The target is a sigma-70 family RNA polymerase sigma factor from an unclassified Janthinobacterium, possibly just one domain of it.

Target sequence: MDLVREDSPEEICSAMETGMEVVRFVANLSPPLKKALLLREEEGMSYDEIAIKMECPMGTVRSRIHRARAEIRKILEKDQ

Starting antibody Fv, numbered sequentially along each chain: VH: QVQLVQSGAEVKKPGSSVKVSCKASGYTFTHYHIHWVRQAPGQGLEWMGWIYPSSGTTQYNEKFKGRVTITADKSTSTAYMELSSLRSEDTAVYYCARGLFYPEYWGQGTTVTVSS VL: DIQMTQSPSSLSASVGDRVTITCKASQNVIDYVAWYQQKPGKAPKSLISSASILKSGVPSRFSGSGSGTDFTLTISSLQPEDFATYFCQQYDEYPYTFGQGTKVEIK

This is the structural model for those sequences.
Amino acid sequence: MDLVREDSPEEICSAMETGMEVVRFVANLSPPLKKALLLREEEGMSYDEIAIKMECPMGTVRSRIHRARAEIRKILEKDQ
Amino acid sequence: QVQLVQSGAEVKKPGSSVKVSCKASGYTFTHYHIHWVRQAPGQGLEWMGWIYPSSGTTQYNEKFKGRVTITADKSTSTAYMELSSLRSEDTAVYYCARGLFYPEYWGQGTTVTVSS
Amino acid sequence: DIQMTQSPSSLSASVGDRVTITCKASQNVIDYVAWYQQKPGKAPKSLISSASILKSGVPSRFSGSGSGTDFTLTISSLQPEDFATYFCQQYDEYPYTFGQGTKVEIK
């Protein structure tokens, strides 16, 4: 787990922001889901590039990202 | 509330460059991508790329062949898109949009006219 | 690049009609489809994500369905304010791509 956290008192006090909730959720994803998601969303890799880096089939990459995105979507749409 | 405010309209000569700004407010700027999407007159929408402001990482539509540069300034919560070597077919409205996975909240658009 | 093909290109309908717009992807995009409404002179407005998830604040007469390659936007009872152009968009593979648009005109 990356322990570098650049929290400020203002960011802690505004923990109600949906973006902060997503960041916390991502930090707790299982390692294969987290790695796939971060390579896609933070590093900007294509599915091909991720498949090479993670040494797994492209279908596995797509499945991992889909599962991670689906959980994040629930956070983004919690007003139900 | 999420708000993206873009710079004003531009008229440019072929061969020159244009740089459009997009100032974000109402959310933590570094937590989302900023996408750039353009729309030629009477045409559909064309995705140009995104930036992740936290790291400065970009993803580009290769169609633009290195003519587009997307940047972000975290201290001012502002993203920029620069398009170089302008051609008449670059005449379009240019939009910035915030989103985690896809363009979700859009700026008002910036009209760029490239006159020959 | 993934091609998104919308049908029809335009349509005319009366207030109260059920309107259906389809979007076909050139390859499987799972459910990574968003739908947008755009009125003349305005930025697009997000209506639907993940093929079927209605964005907060969007009227319930709008719905989306589909997975894989075939996607549908439905307006169950067309209202005067629904006069607009509608776009689908895939966000599965880079570059992200939009359909060519469907112009909905009120009779």
């Amino acid at each position: 787990m990356d322990l570098v956290r650049e929290d400020s008192p203002e960011e802690i006090c505004s923990a109600m922001e949906t973006g902060m909730e997503v960041v916390r959720f991502v930090a707790n994803l299982s390692p294969p889901l987290k790695k796939a998601l971060l390579l896609r969303e933070e590093e900007g890799m294509s599915y091909d590039e991720i498949a090479i880096k993670m040494e797994c089939p492209m279908g596995t990459v797509r499945s991992r990202i889909h599962r991670a995105r689906a959980e994040i979507r629930k956070i983004l749409e919690k007003d139900q | 509330q999420v708000q993206l405010v873009q710079s004003g309209a531009e008229v440019k000569k072929p061969g020159s460059s244009v740089k459009v700004s997009c100032k974000a407010s109402g959310y933590t700027f570094t937590h989302y991508h900023i996408h750039w999407v353009r729309q030629a007159p009477g045409q559909g929408l064309e995705w140009m790329g995104w930036i992740y402001p936290s790291s400065g990482t970009t993803q580009y539509n290769e169609k633009f062949k290195g003519r587009v540069t997307i940047t972000a300034d975290k201290s001012t919560s502002t993203a920029y898109m620069e398009l170089s070597s302008l051609r008449s077919e670059d005449t379009a409205v240019y939009y910035c949009a915030r989103g985690l996975f896809y363009p979700e909240y859009w700026g008002q658009g910036t009209t760029v006219t490239v006159s020959s | 690049d993934i091609q998104m093909t919308q049908s029809p290109s335009s349509l005319s309908a009366s207030v109260g009609d059920r309107v259906t717009i389809t979007c076909k992807a050139s390859q499987n995009v799972i459910d990574y489809v968003a739908w947008y409404q755009q009125k003349p002179g305005k930025a697009p407005k997000s209506l639907i994500s993940s093929a079927s998830i209605l964005k907060s604040g969007v009227p319930s007469r709008f719905s989306g369905s589909g997975s894989g390659t075939d996607f549908t936007l439905t307006i169950s009872s067309l209202q005067p304010e629904d006069f607009a152009t509608y776009f689908c968009q895939q966000y599965d593979e880079y570059p992200y791509t939009f359909g060519q648009g469907t112009k909905v005109e009120i009779k």

All structures here are computed, and the effect of each substitution is inferred from those predictions rather than measured.

The first candidate is heavy-chain F101R, in CDR-H3, where Phe101 rests against target Glu41, Arg69 and Ile72. Predicted affinity is far lower, so the starting design remains the reference. The variant has no reliable pose, but arginine probably fits poorly because it replaces a hydrophobic ring with a positive charge beside target Arg69.

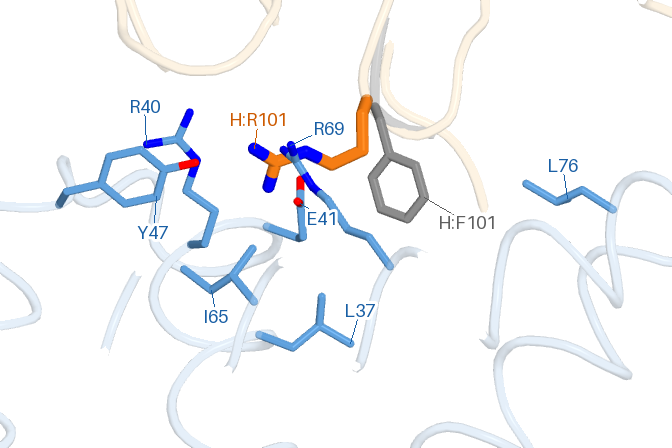
Heavy-chain F101R overlaid on the reference pose, with the old side chain gray, the new one orange and target residues, including Glu41 and Arg69, blue. Here and below, any dashes link polar atoms that lie close in one sampled model; only those that persist from model to model count as bonds in the text.

Light-chain I53Y+E93V changes Ile53 in CDR-L2, which lies against target Arg73, and Glu93 in CDR-L3, which contacts target Tyr47 and forms a salt bridge with Arg62. The pair comes out behind in the prediction. Tyr53 shifts to target Glu77, while Val93 only grazes Arg40 and Tyr47. The lost salt bridge is a plausible cost, though either substitution could be responsible.

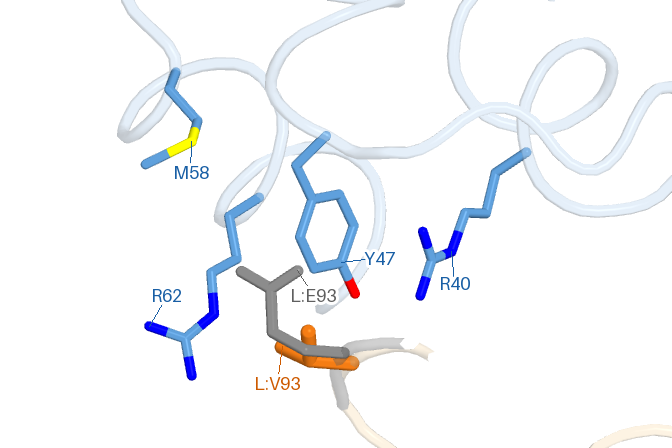
Light-chain E93V beside target Arg40, Tyr47 and Arg62.

Next is heavy-chain E104N + light-chain S56K. Glu104 in CDR-H3 sits near the similarly charged target Glu77, and Ser56 in CDR-L2 brushes target Asp79. Together they are predicted to weaken binding greatly, and no dependable pose emerges. Removing a repulsion and placing lysine near an acid both look reasonable, so the contacts do not explain this result.

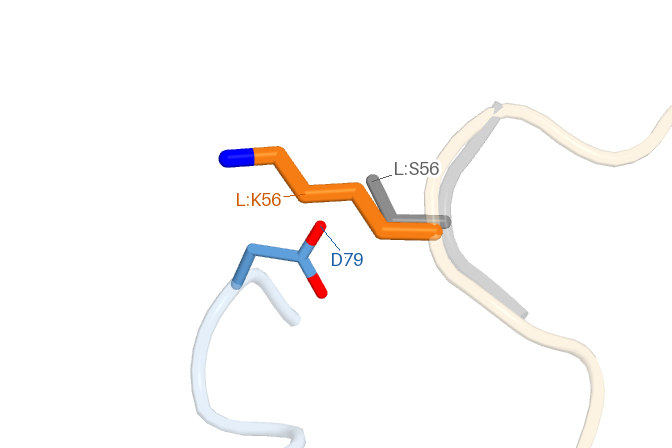
Light-chain S56K overlaid on the reference pose near target Asp79.

Heavy-chain H33N+F101V alters two residues that touch target Glu41. His33 in CDR-H1 also hydrogen-bonds to its backbone, while Phe101 reaches target Arg69 and Ile72. This candidate is predicted to bind much more weakly, and its placement is uncertain. The smaller side chains may leave this patch underfilled, and both Phe101 variants are consistent with a need for the ring.

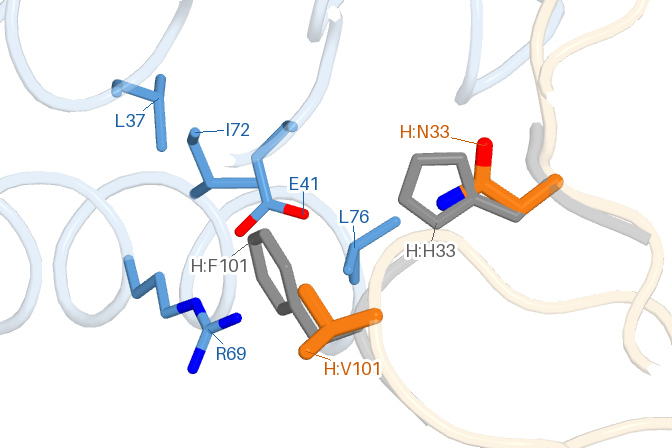
Heavy-chain H33N+F101V overlaid on the reference pose, with target Glu41, Arg69 and Ile72.

Light-chain I30M replaces a CDR-L1 isoleucine lying against target Arg62 and His66. It is predicted to improve binding and becomes the reference. Met30 keeps both partners, although light-chain Asn28 loses its backbone hydrogen bond to Arg62. With no new partner to explain the gain, the longer, unbranched side chain may simply fit that surface better.

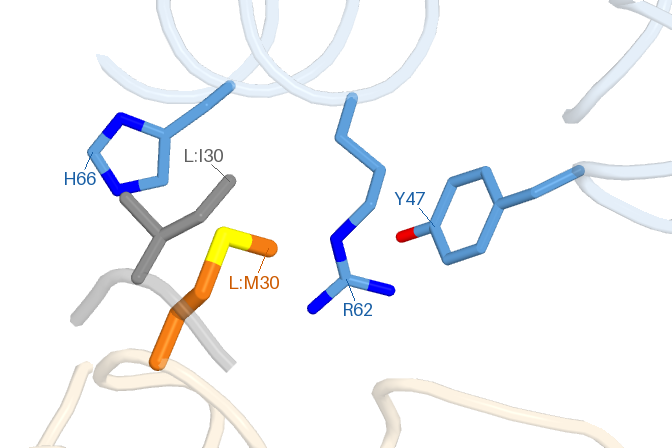
Light-chain I30M with target Arg62 and His66.

In heavy-chain W50E, the residue replaced is a CDR-H2 tryptophan covering target Gly44. The candidate comes out far behind in the prediction. Glu50 finds no lasting contact, and light-chain Glu93 loses its salt bridge to target Arg62. Glycine leaves backbone exposed for a flat ring to cover, whereas a carboxylate is probably unwelcome beside the target's Glu41 to Glu43 stretch.

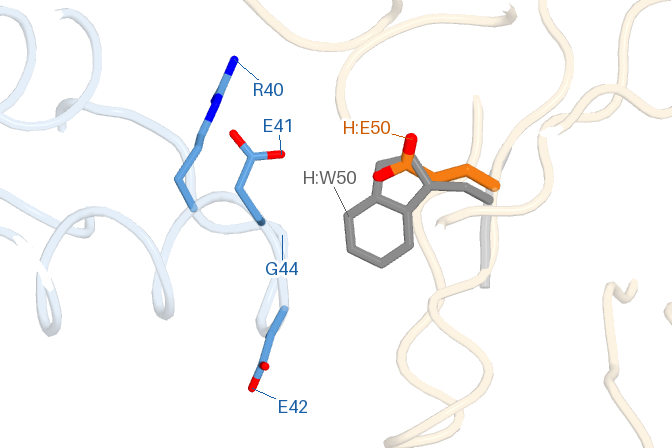
Heavy-chain W50E with target Glu41, Glu42 and Gly44.

Light-chain D31L+Y96D replaces Asp31 in CDR-L1, hydrogen-bonded to target His66, and Tyr96 in CDR-L3, in marginal contact with target Arg40 and Arg69. Predicted affinity is much lower, with no trustworthy pose. Leucine cannot supply that side-chain bond, and aspartate may put a charge in a sheltered spot, but the two effects cannot be separated.

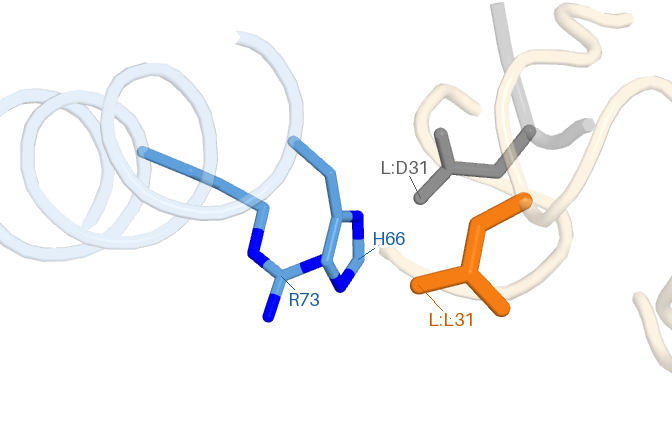
Light-chain D31L with target His66 and Arg73.

Heavy-chain H31Y+S55N involves His31 in CDR-H1, which sits on target Gly19, Met20 and Val23, and Ser55 in CDR-H2, which just reaches target Glu42. The pair is predicted to strengthen binding and joins light-chain I30M in the reference. Tyr31 keeps the old partners and adds target Glu17, while Asn55 hydrogen-bonds to the Glu42 backbone. Extra reach at either position, or both, could account for the gain.

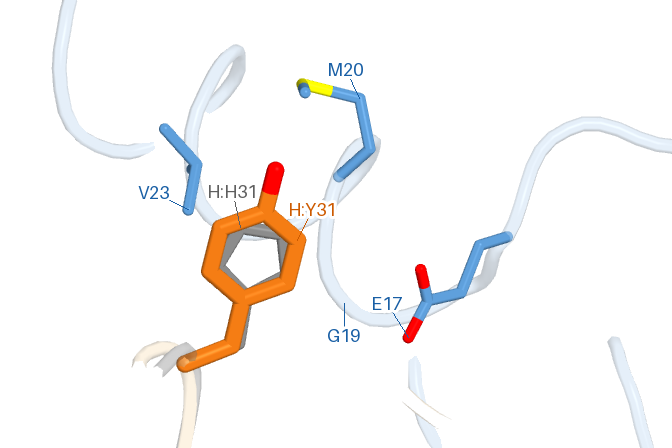
Heavy-chain H31Y with target Glu17, Gly19, Met20 and Val23.

Heavy-chain Y27I changes a CDR-H1 residue that only skims target Glu17. It is predicted to impair binding. Ile27 makes no persistent contact, and heavy-chain Tyr31 loses its packing against target Gly19 and Met20. This suggests that Tyr27 helps shape the loop so its neighbours can meet the target.

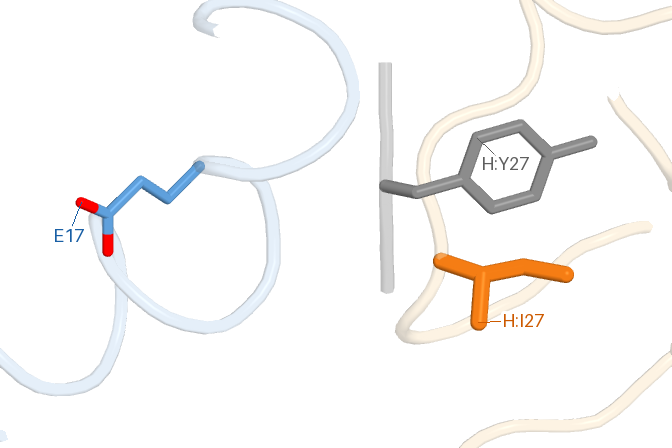
Heavy-chain Y27I near target Glu17.

With heavy-chain Y105H, the original CDR-H3 tyrosine has no regular target contact. Predicted affinity is essentially unchanged, and the reference keeps Tyr105. Histidine finds no partner either, as might be expected outside the contact area.

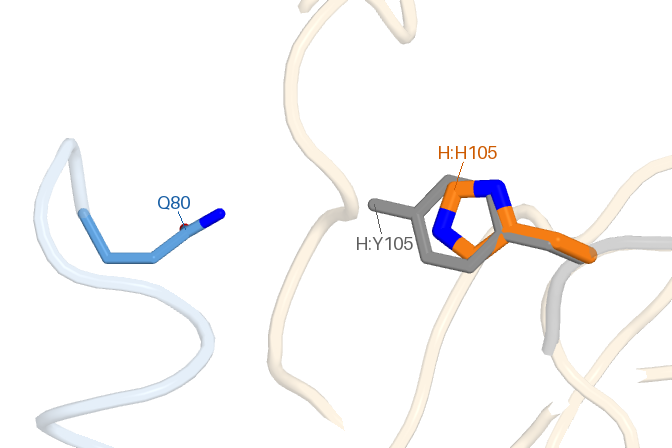
Heavy-chain Y105H with target Gln80.

Light-chain D92E+Y94K changes two CDR-L3 residues. Asp92 makes backbone hydrogen bonds to target Arg40 and Tyr47, further bonds to and packs against Tyr47, and forms a salt bridge with Arg62. Tyr94 lies against target Arg40. The candidate is predicted to bind far more weakly. Glu92 preserves most of its contacts, but Lys94 brings a positive charge near Arg40, and light-chain Met30 and Glu93 lose their packing and salt bridge, respectively, with Arg62. Repulsion, the longer acid or both may be responsible.

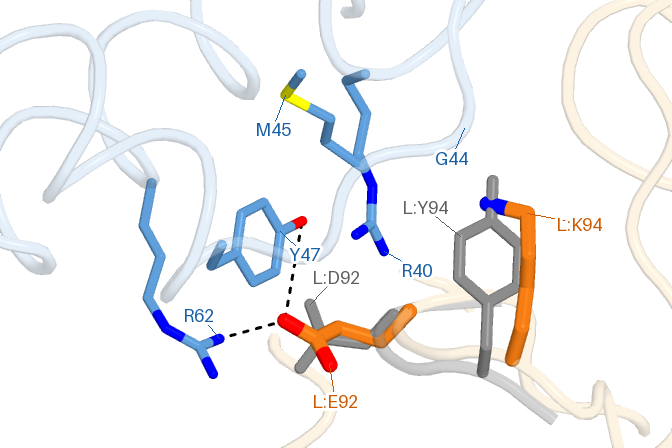
Light-chain D92E+Y94K with target Arg40, Tyr47 and Arg62.

Light-chain D92Q alters only the aspartate that links target Arg40, Tyr47 and Arg62. It falls far behind the reference in the prediction and yields no convincing pose. Glutamine can hydrogen-bond but is longer and uncharged, so this site probably depends on aspartate's charge, its short reach or both.

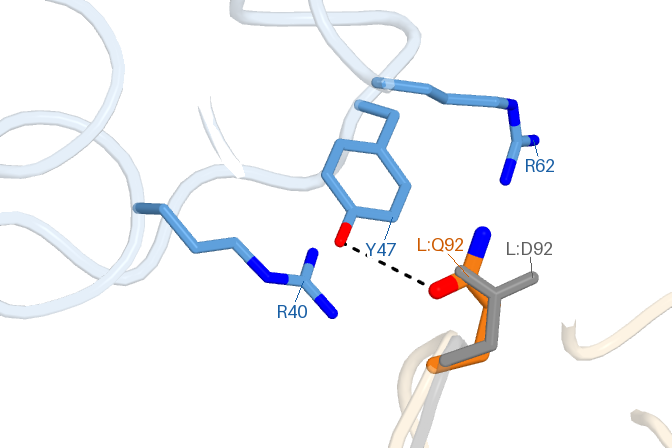
Light-chain D92Q with target Arg40, Tyr47 and Arg62.

In light-chain S56T+Y91F, Ser56 starts against target Gln80 in the current reference, and Tyr91 in CDR-L3 lightly touches target Arg40 and Arg69. The combination is predicted to impair binding severely. Thr56 loses steady contact, while Phe91 makes a backbone hydrogen bond to Arg69. These small changes hardly explain so large a drop, though the missing tyrosine hydroxyl might matter within the antibody.

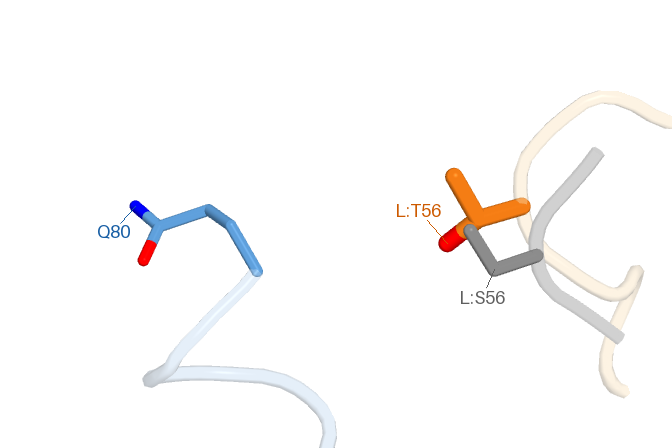
Light-chain S56T near target Gln80.

Heavy-chain Y32A trims a CDR-H1 tyrosine that covers target Gly19 and hydrogen-bonds to its backbone. Predicted affinity is lower. Ala32 has no stable contact, heavy-chain Tyr31 comes off target Met20, and light-chain Ile53 comes off target Arg73. The tyrosine appears to help seat the wider interface as well as making its own bond.

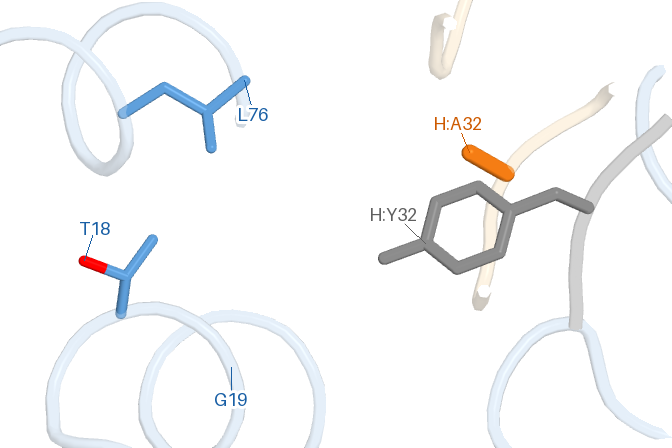
Heavy-chain Y32A with target Thr18, Gly19 and Leu76.

Heavy-chain Y102H replaces a CDR-H3 residue in glancing contact with target Glu77. It is predicted to bind more tightly and is carried into the reference. His102 itself only brushes target Arg73, but heavy-chain Glu104 now forms a salt bridge with that arginine, light-chain Ser49 packs against it, and heavy-chain Leu100 reaches target Val22. The smaller ring may let its neighbours settle closer, outweighing the loss of light-chain Ser50's hydrogen bond to Arg73 and light-chain Asp92's packing against target Tyr47.

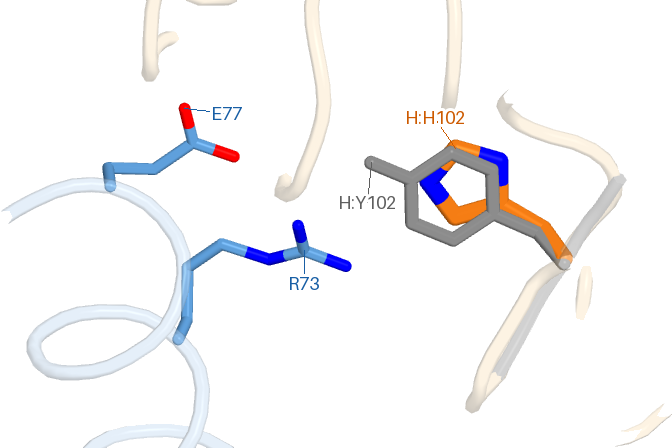
Heavy-chain Y102H with target Arg73 and Glu77.

Light-chain S50Q lengthens a CDR-L2 serine that now scarcely meets target Arg73. The prediction comes out about level, so Ser50 stays. Gln50 grazes target His66, Arg69, Ala70 and Arg73, while light-chain Ser56 loses its packing against target Gln80. The added reach apparently provides no firm interaction.

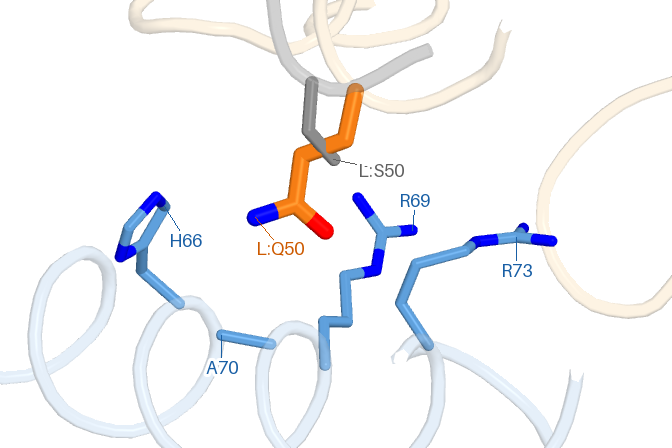
Light-chain S50Q with target His66, Arg69, Ala70 and Arg73.

The best design combines heavy-chain H31Y+S55N+Y102H with light-chain I30M. Its interface is confidently modelled, and it is predicted to bind far more tightly than the starting Fv.

Final sequence: VH: QVQLVQSGAEVKKPGSSVKVSCKASGYTFTYYHIHWVRQAPGQGLEWMGWIYPSNGTTQYNEKFKGRVTITADKSTSTAYMELSSLRSEDTAVYYCARGLFHPEYWGQGTTVTVSS VL: DIQMTQSPSSLSASVGDRVTITCKASQNVMDYVAWYQQKPGKAPKSLISSASILKSGVPSRFSGSGSGTDFTLTISSLQPEDFATYFCQQYDEYPYTFGQGTKVEIK

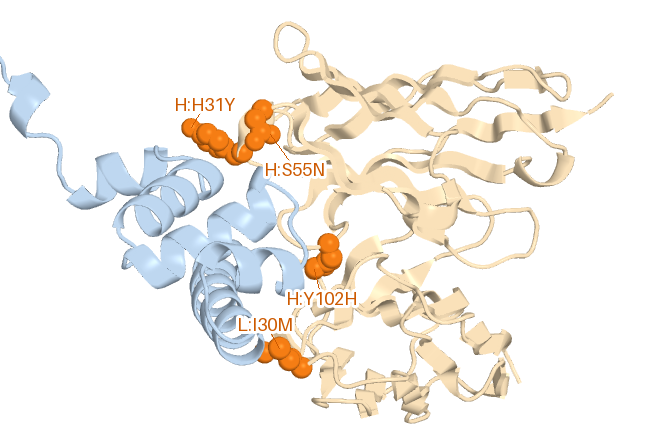
The whole final complex, with the target pale blue, the binder pale orange and the substituted side chains as orange spheres.

For this target, the predictions favor heavy-chain aromatics over exposed backbone and nonpolar surface: Tyr31 and Tyr32 around target Gly19, Trp50 over Gly44, and Phe101 against Glu41, Arg69 and Ile72. Heavy-chain His33, Asn55, Thr57 and Gln59 supply polar groups that bond to the target backbone between Glu41 and Gly44. Just outside the main contacts, the heavy chain does better with tyrosine at 27 and histidine at 102, probably because they position their neighbours.

On the light chain, the predictions favor Asp92 and Glu93 as acidic partners for target Arg62, a flexible Met30 against Arg62 and His66, and Tyr94 against Arg40, although the evidence for positions 93 and 94 comes only from paired substitutions. They argue against stripping the contact aromatics, swapping light-chain Asp92 for a longer neutral amide, adding an acid beside the target's glutamate stretch, or placing positive charge near target Arg40 or Arg69.